# Mutating a minibinder against an Actinomycetes antibiotic biosynthesis monooxygenase

Target sequence: MSGAVKVLLYHRTGDVGGIEAAYHRVSRELAGVPGMLGNELLRSRHDPASFVVISTWESTAAFDEWEQGTEHKNTTAPLRPYRDGELARPFGIYEVTARY

Starting binder, the first baseline: GEEEEEEEERRRRKEELIELFERALRENPGALRYFGEEYLERRLEELRNSPSPRVQAALAWLILMIMAMSSQ

Co-folded model of the target and the binder:
Amino acid sequence: MSGAVKVLLYHRTGDVGGIEAAYHRVSRELAGVPGMLGNELLRSRHDPASFVVISTWESTAAFDEWEQGTEHKNTTAPLRPYRDGELARPFGIYEVTARY
Amino acid sequence: GEEEEEEEERRRRKEELIELFERALRENPGALRYFGEEYLERRLEELRNSPSPRVQAALAWLILMIMAMSSQ
């Protein structure tokens, strides 16, 4: 079994109430997703308009299965080479390689 | 009864997800370039035609990704 995975989705907004409301409504639907251990909305103390959603997954396999089920390889993968290179991936995907 | 209340709740949640999806796209136009219009339309159509907890979760996850796309 692979180690746990953390997925970080970065958001920037001055509308704190709006992002919190949207997060609650959306994250309610994520209950029961196989292998998702939880998710959290974090607000930066250094930059109060900066937020991150951290989604924690039990293993690489669990996240890969979810990702495969939500992506259609024909529509997203072929289009990436033709974008202007300024499009950033909307999230960071990290394997947990150490924990104390 | 309970079954009618659960069905109405699911319908309400579905409508809420559609509203949030449309707003996220409006506020984050980079999502169209990243995902492509065809993919985004297919995900929305899937929810409208065959709603289920899995389909709703998939759209919810997509909304979170879209919200992250023009944060710069």

All structures and binding effects here come from computational prediction, not laboratory measurement.

## Y34→F and A68→G

Binder Y34 packs against target L87 and P90, and binder A68 against target L9. What is the predicted consequence for binding?

Result: A decline. F34 moves to target R89 and F91, while G68 only grazes the target. Glycine may cost both packing and helix stability.

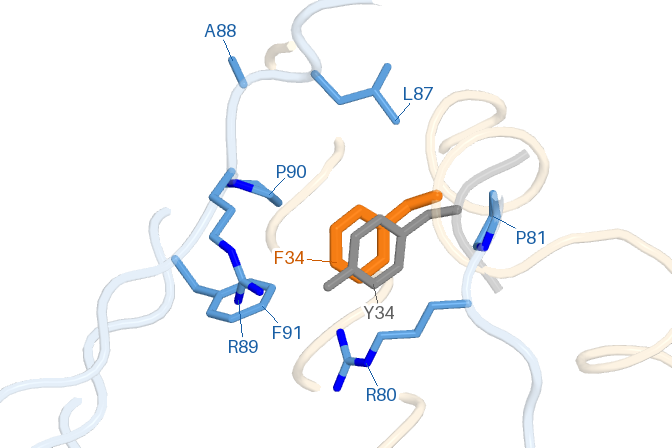
Y34→F near target L87, R89, P90 and F91, with the old side chain gray, the new one orange and target residues blue. In every panel, a dashed line is a polar contact in that particular model; the text follows the consensus of the predictions, so the two can differ.

## L20→A and A60→L

Binder L20 rests on target A22 and R25, and binder A60 on target V26, E29 and L30. Is this mutant predicted to bind better?

Result: No, far worse. No reliable pose emerges. Alanine may leave a gap, or leucine may crowd the target helix.

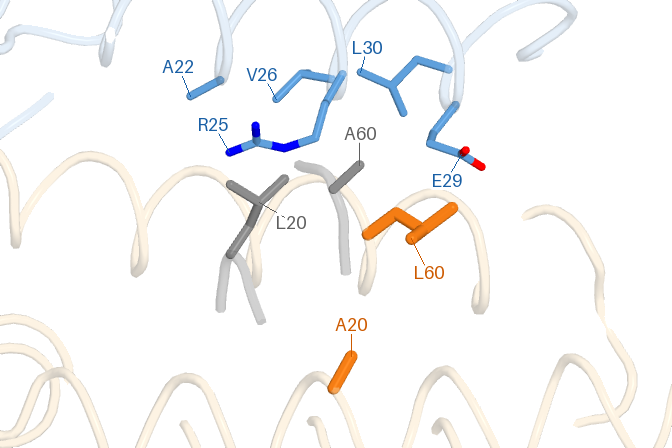
L20→A and A60→L near target A22, R25, V26, E29 and L30.

## L17→A, R33→H, A57→P and A60→K

Binder L17 touches target E29, binder A57 target W66, and binder A60 target V26, E29 and L30. Binder R33 has no steady partner. Is the predicted effect enhancing, neutral or detrimental?

Result: Strongly detrimental. The binder cannot be placed confidently. Proline may distort its fourth helix, and lysine may not fit at 60.

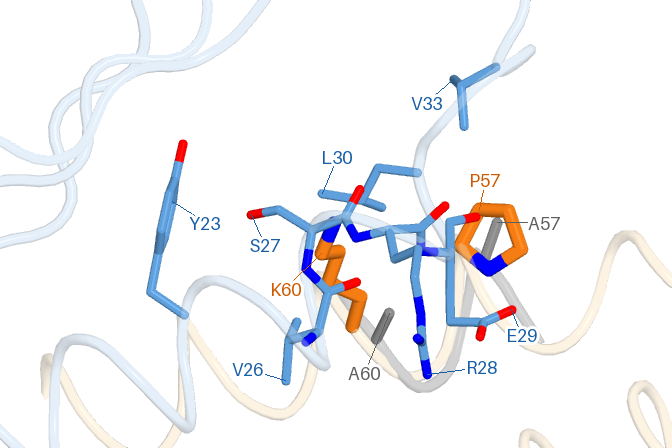
A57→P and A60→K, overlaid on the baseline pose, near target V26, E29, L30 and V33.

## Y34→F, E38→A, R43→Q and L64→I

Binder Y34 contacts target L87 and P90, and binder L64 target L9 and V26. Binder R43 hydrogen-bonds to target T70's backbone, while binder E38 lacks steady contacts. What happens to predicted binding?

Result: A large decline. F34 lies against target L79, Y82 and L87, I64 keeps leucine's partners, and A38 and Q43 engage nothing consistently. The lost hydrogen bond may contribute.

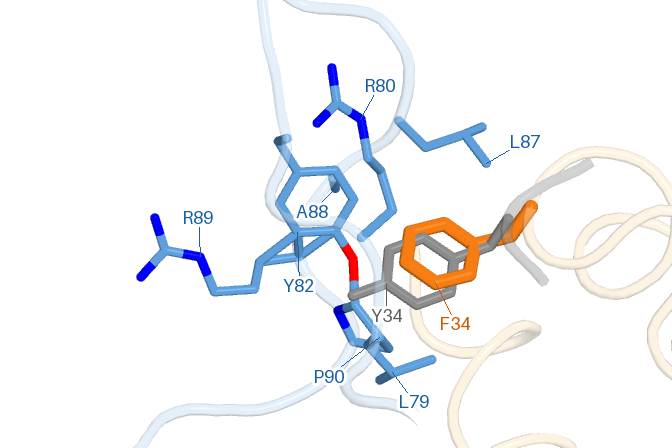
Y34→F near target L79, Y82, L87 and P90.

## R13→K, F35→M, A57→N and W61→L

Binder R13 forms a salt bridge with target E29, binder F35 grazes target T75 and T76, and binder A57 touches target W66. Binder W61 nestles among target V7, L9, L30, M36, S55, W57 and W66. Should binding improve in the prediction?

Result: No, it is much worse, with an uncertain pose. Leucine probably underfills tryptophan's largely hydrophobic pocket, though the mutations are not separated.

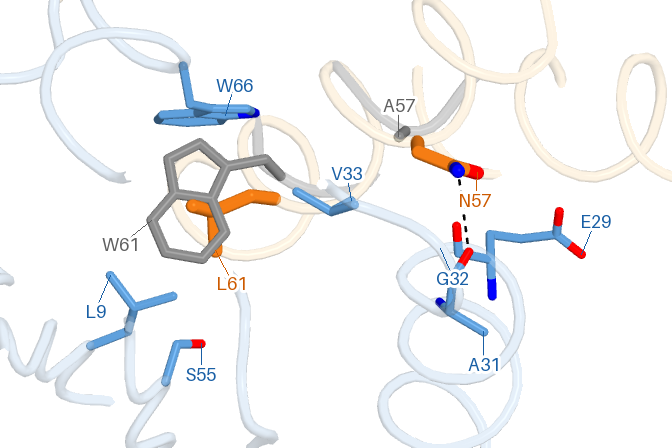
W61→L and A57→N near target L9, V33, S55 and W66.

## R13→L, E16→S, R33→E and R43→Q

Binder R13 and E16 pair with the opposite charges of target E29 and R28. Binder R43 bonds to target T70's backbone, and binder R33 has no regular partner. Is the expected effect on affinity enhancing, neutral or detrimental?

Result: Severely detrimental. No dependable pose is found, perhaps because several polar interactions disappear together.

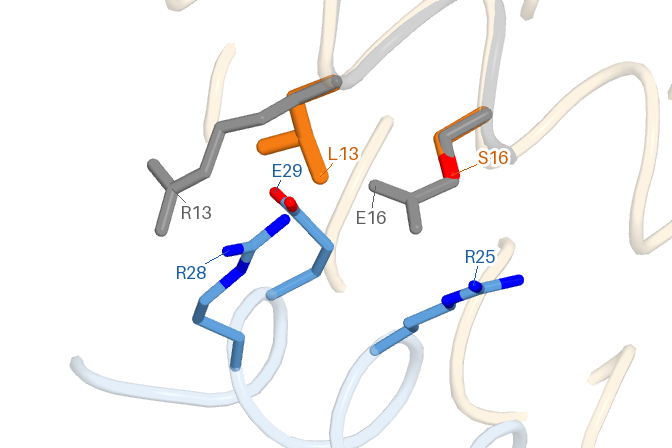
R13→L and E16→S, overlaid on the baseline pose, near target R25, R28 and E29.

## R42→I and M69→Q

Binder R42 leans on target H72, and binder M69 on target P90. How does predicted binding change?

Result: Hardly at all, so the baseline stays. I42 reaches target N74, and Q69 still touches target P90. Neither original side chain seems essential.

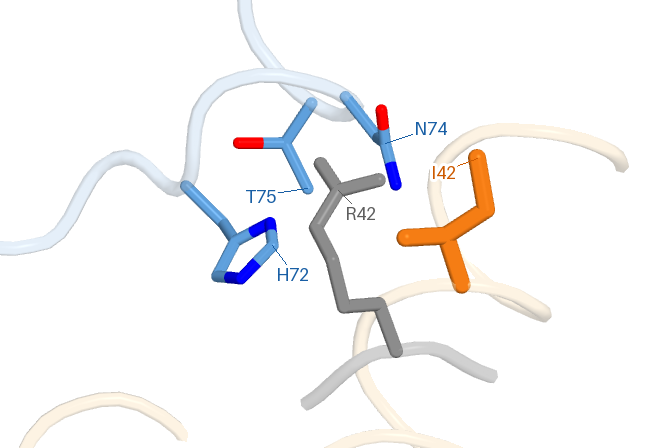
R42→I near target H72, N74 and T75.

## R10→N, G30→A, L59→F and M69→F

Binder R10, G30 and L59 lack steady target contacts, while binder M69 packs against target P90. Is the mutant expected to bind better?

Result: Yes, better, and all four mutations enter the baseline. F69 stays on target P90, A30 brushes target L87, and N10 and F59 remain unengaged. Binder Y34 gains target F91, and binder S71 gains target Y10. Aromatic packing on proline or an alanine-stabilized helix could help, but neither is isolated.

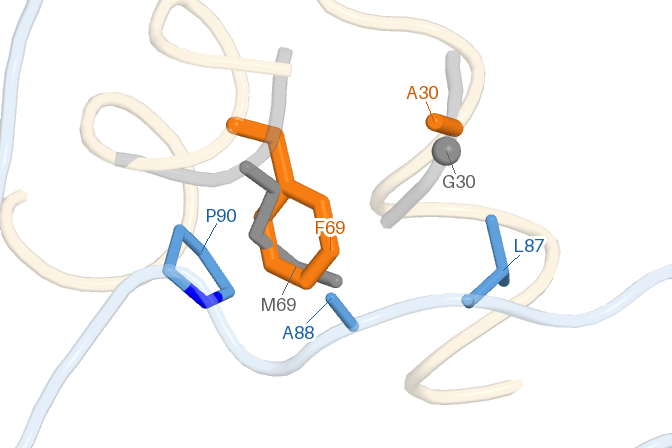
M69→F and G30→A near target L87, A88 and P90.

## R13→H and A58→I

Binder R13 pairs with target E29 but also sits near the like charge of target R28. Binder A58 touches target T70. Is the modelled effect enhancing, neutral or detrimental?

Result: Neutral, and neither mutation is kept. H13 trades the salt bridge for a backbone hydrogen bond with target R25, and I58 adds target W66. Gains and losses may cancel.

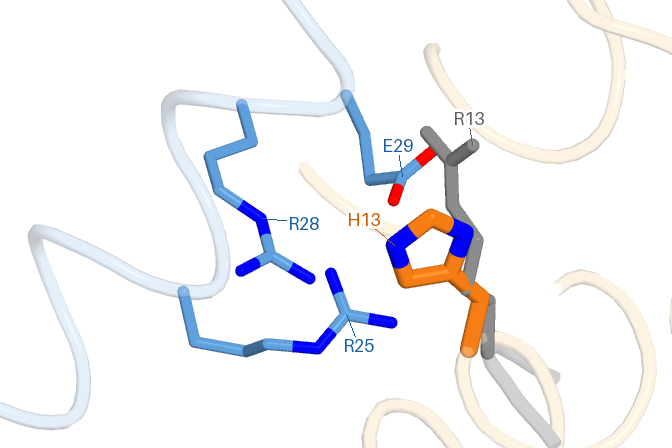
R13→H near target R25, R28 and E29.

## A60→R and S71→H

Binder A60 fits against target V26 and E29. Binder S71 touches target Y10 and H11, hydrogen-bonding to the former's backbone. What is the computed consequence for binding?

Result: A decline. R60 bonds to the backbone of target R25 and V26, but H71 retains only target H11, and the pose shifts. As with leucine and lysine, position 60 may lack room.

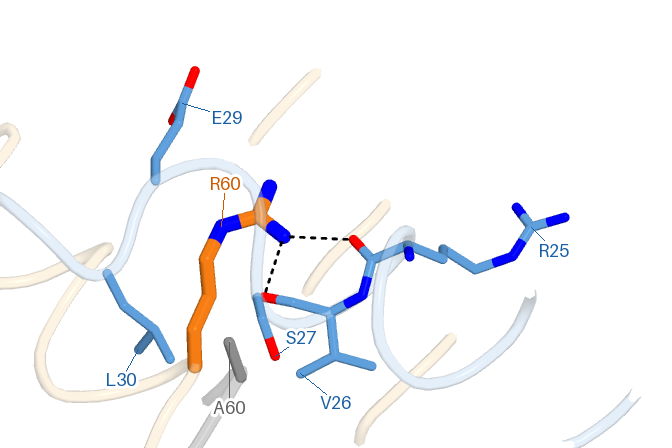
A60→R near target R25, V26 and E29.

## R43→Y and F69→I

Binder R43 hydrogen-bonds to target T70's backbone, and binder F69 covers target P90. Does predicted binding improve?

Result: No, it is far worse, with no trustworthy pose. Tyrosine may miss arginine's bond, or β-branched isoleucine may suit the helix poorly.

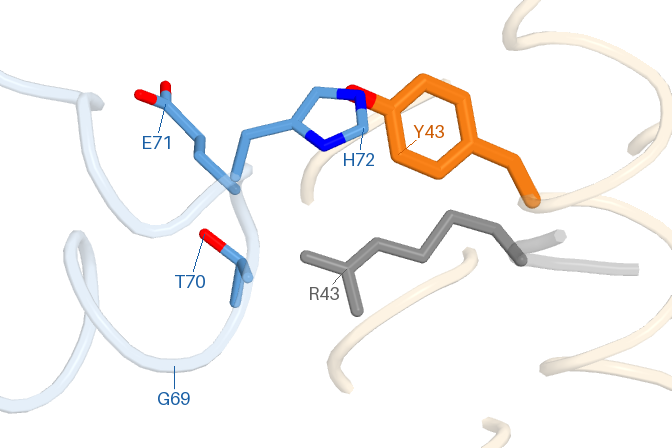
R43→Y, overlaid on the baseline pose, near target G69, T70, E71 and H72.

## R33→K, Y34→F, A58→R and A68→S

Binder R33 grazes target L87, and binder Y34 now hydrogen-bonds to target R89 and touches F91. Binder A58 contacts target T70, and binder A68 target L9 and P90. Is the predicted effect enhancing, neutral or detrimental?

Result: Strongly detrimental. The pose shifts: K33 meets target L87, F34 target Y82 and L87, and R58 target W66, while S68 keeps alanine's partners. Losing tyrosine's hydroxyl may contribute.

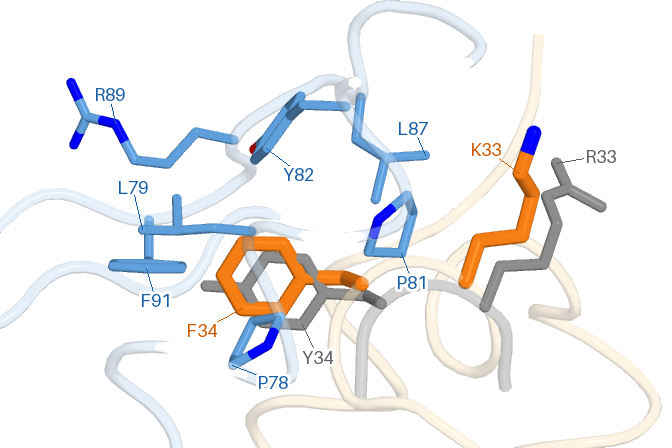
Y34→F and R33→K near target Y82, L87, R89 and F91.

## E9→R, L20→D, A68→M and S71→A

Binder E9 pairs with target R28, and binder S71 bonds to target Y10's backbone. Binder L20 packs against target A22 and R25, and binder A68 against target L9 and P90. What happens to modelled binding?

Result: A large decline. R9 and A71 lose steady contact, and D20 gives up target A22. D20's salt bridge to target R25 and M68's added contact with target F91 apparently cannot compensate.

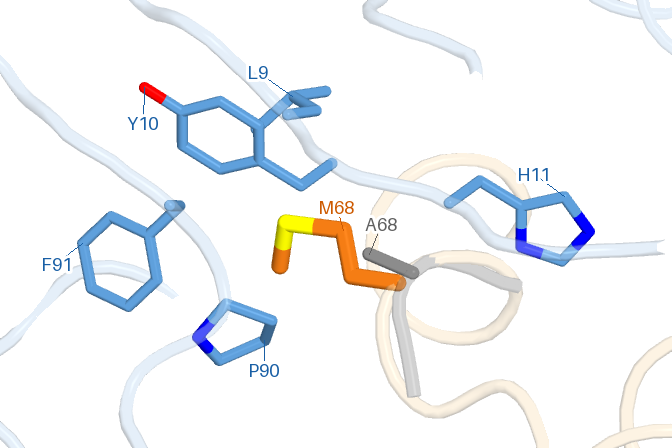
A68→M near target L9, P90 and F91.

## A68→S and F69→M

Binder A68 and F69 both touch target P90, and A68 also touches target L9. Is this mutant predicted to bind better?

Result: No, worse. M69 retains target P90 but S68 loses it, and binder S71's bond to target Y10 disappears. Serine may be too polar here, or the aromatic ring may be missed.

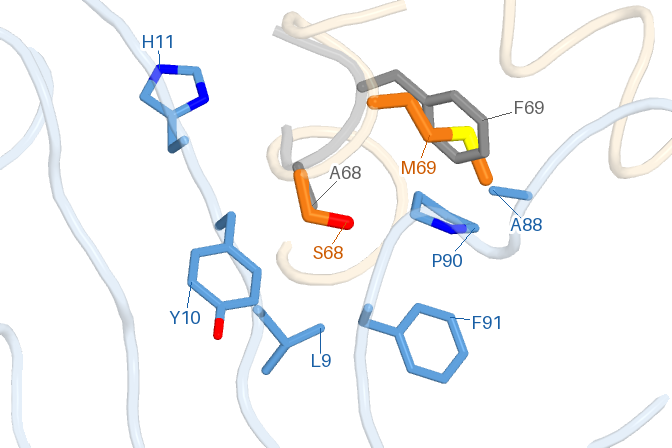
A68→S and F69→M near target L9, Y10 and P90.

## R13→E, Y39→F, R42→M and I63→M

Binder R13 pairs with target E29. Binder Y39 contacts target E71, binder I63 contacts target V26, and binder R42 skims target H72. Is the computed effect enhancing, neutral or detrimental?

Result: Severely detrimental. Placement becomes uncertain. Repulsion between binder E13 and target E29 is one possible cause.

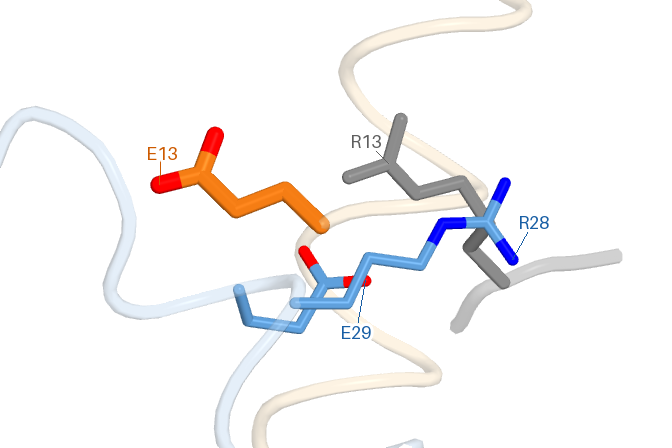
R13→E, overlaid on the baseline pose, near target R28 and E29.

## R42→S and Q72→F

Binder R42 only brushes target H72, as binder Q72 does target A88 and P90. How does predicted binding respond?

Result: Essentially no change, so the baseline stands. S42 has no steady partner and F72 merely grazes target A88, so little seems gained or lost.

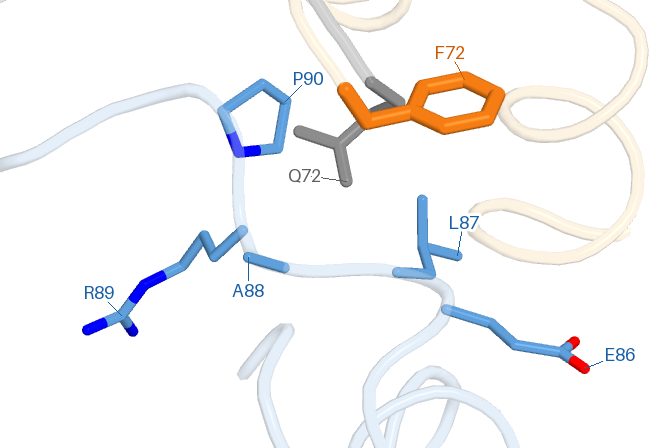
Q72→F near target A88 and P90.

## Q56→R and Q72→I

Binder Q56 now only grazes target E29, and binder Q72 lightly touches target A88 and P90. Is better binding predicted?

Result: Yes, and both mutations join the baseline. R56 forms a salt bridge with target E29, while I72 packs against target A88 and P90. Charge pairing and hydrophobic contact could each contribute.

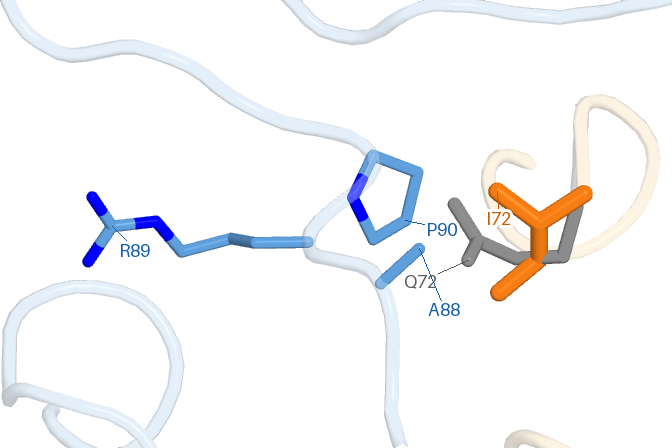
Q72→I near target A88, R89 and P90.

## A57→M and A68→V

Binder A57 skims target E29, L30, V33 and W66, and binder A68 rests on target P90. Is the expected effect on affinity enhancing, neutral or detrimental?

Result: Detrimental. M57 packs against target G32, V33 and W66, and V68 adds target L9. However, binder F69 loses target P90 and binder Y34 loses target F91, suggesting that extra bulk displaces useful packing.

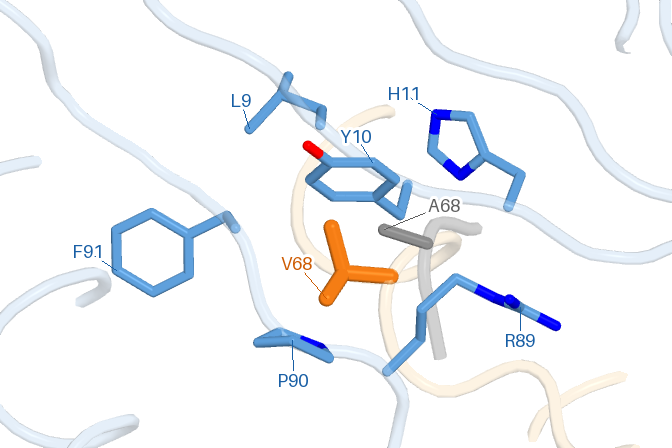
A68→V near target L9, P90 and F91.

## E16→Q, L17→F, Y39→H and L64→V

Binder E16 grazes target R25, binder L17 touches target E29, and binder Y39 target T75. Binder L64 sits among target L9, V26 and V53. What is the predicted consequence for binding?

Result: A large decline, without a credible pose. Valine, like isoleucine earlier, is β-branched and may fit poorly at 64, though neither is tested alone.

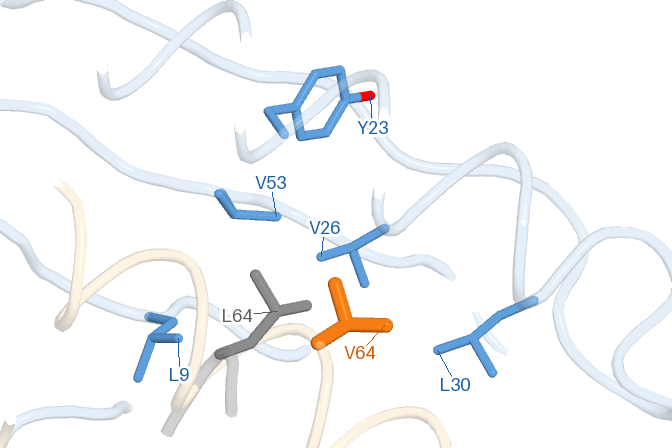
L64→V near target L9, V26 and V53.

## What the target wants

The best design carries R10→N, G30→A, Q56→R, L59→F, M69→F and Q72→I. It is predicted to bind far better than the start, with a confidently modelled interface.

Final sequence: GEEEEEEEENRRRKEELIELFERALRENPAALRYFGEEYLERRLEELRNSPSPRVRAAFAWLILMIMAFSSI

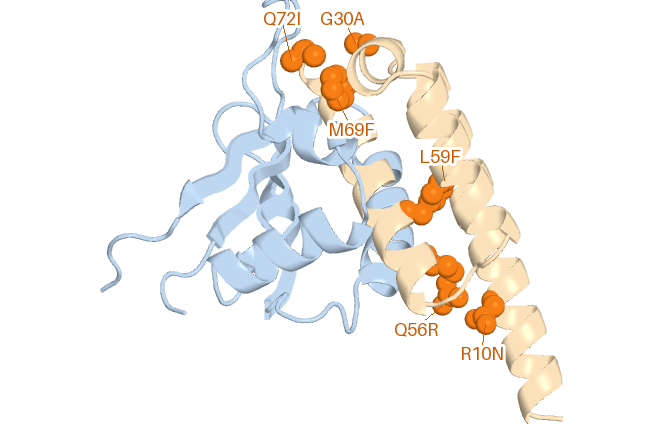
The final complex, with the target pale blue, the binder pale orange and mutated side chains as orange spheres.

The predictions favor a hydrophobic face on the binder's fourth helix. Binder W61 fills the pocket around target V7, L30, M36, W57 and W66, while binder I63, L64 and M65 cover target V26, L9 and F91. Alanine appears to suit the tight spots at binder positions 60 and 68.

Around this core, they favor arginines at binder 13 and 56 facing target E29, leucine at 20 against target A22, and tyrosine at 34 against target Y82 and F91. Hydrophobic F69 and I72 on the binder cover target P90, and its small S71 hydrogen-bonds to target Y10's backbone.

They disfavor bulk at binder 60, replacing A68 or R43, shrinking W61, β-branching at 64, removing Y34's hydroxyl and placing negative charge beside target E29. Because every mutant combines mutations, these preferences remain inferences.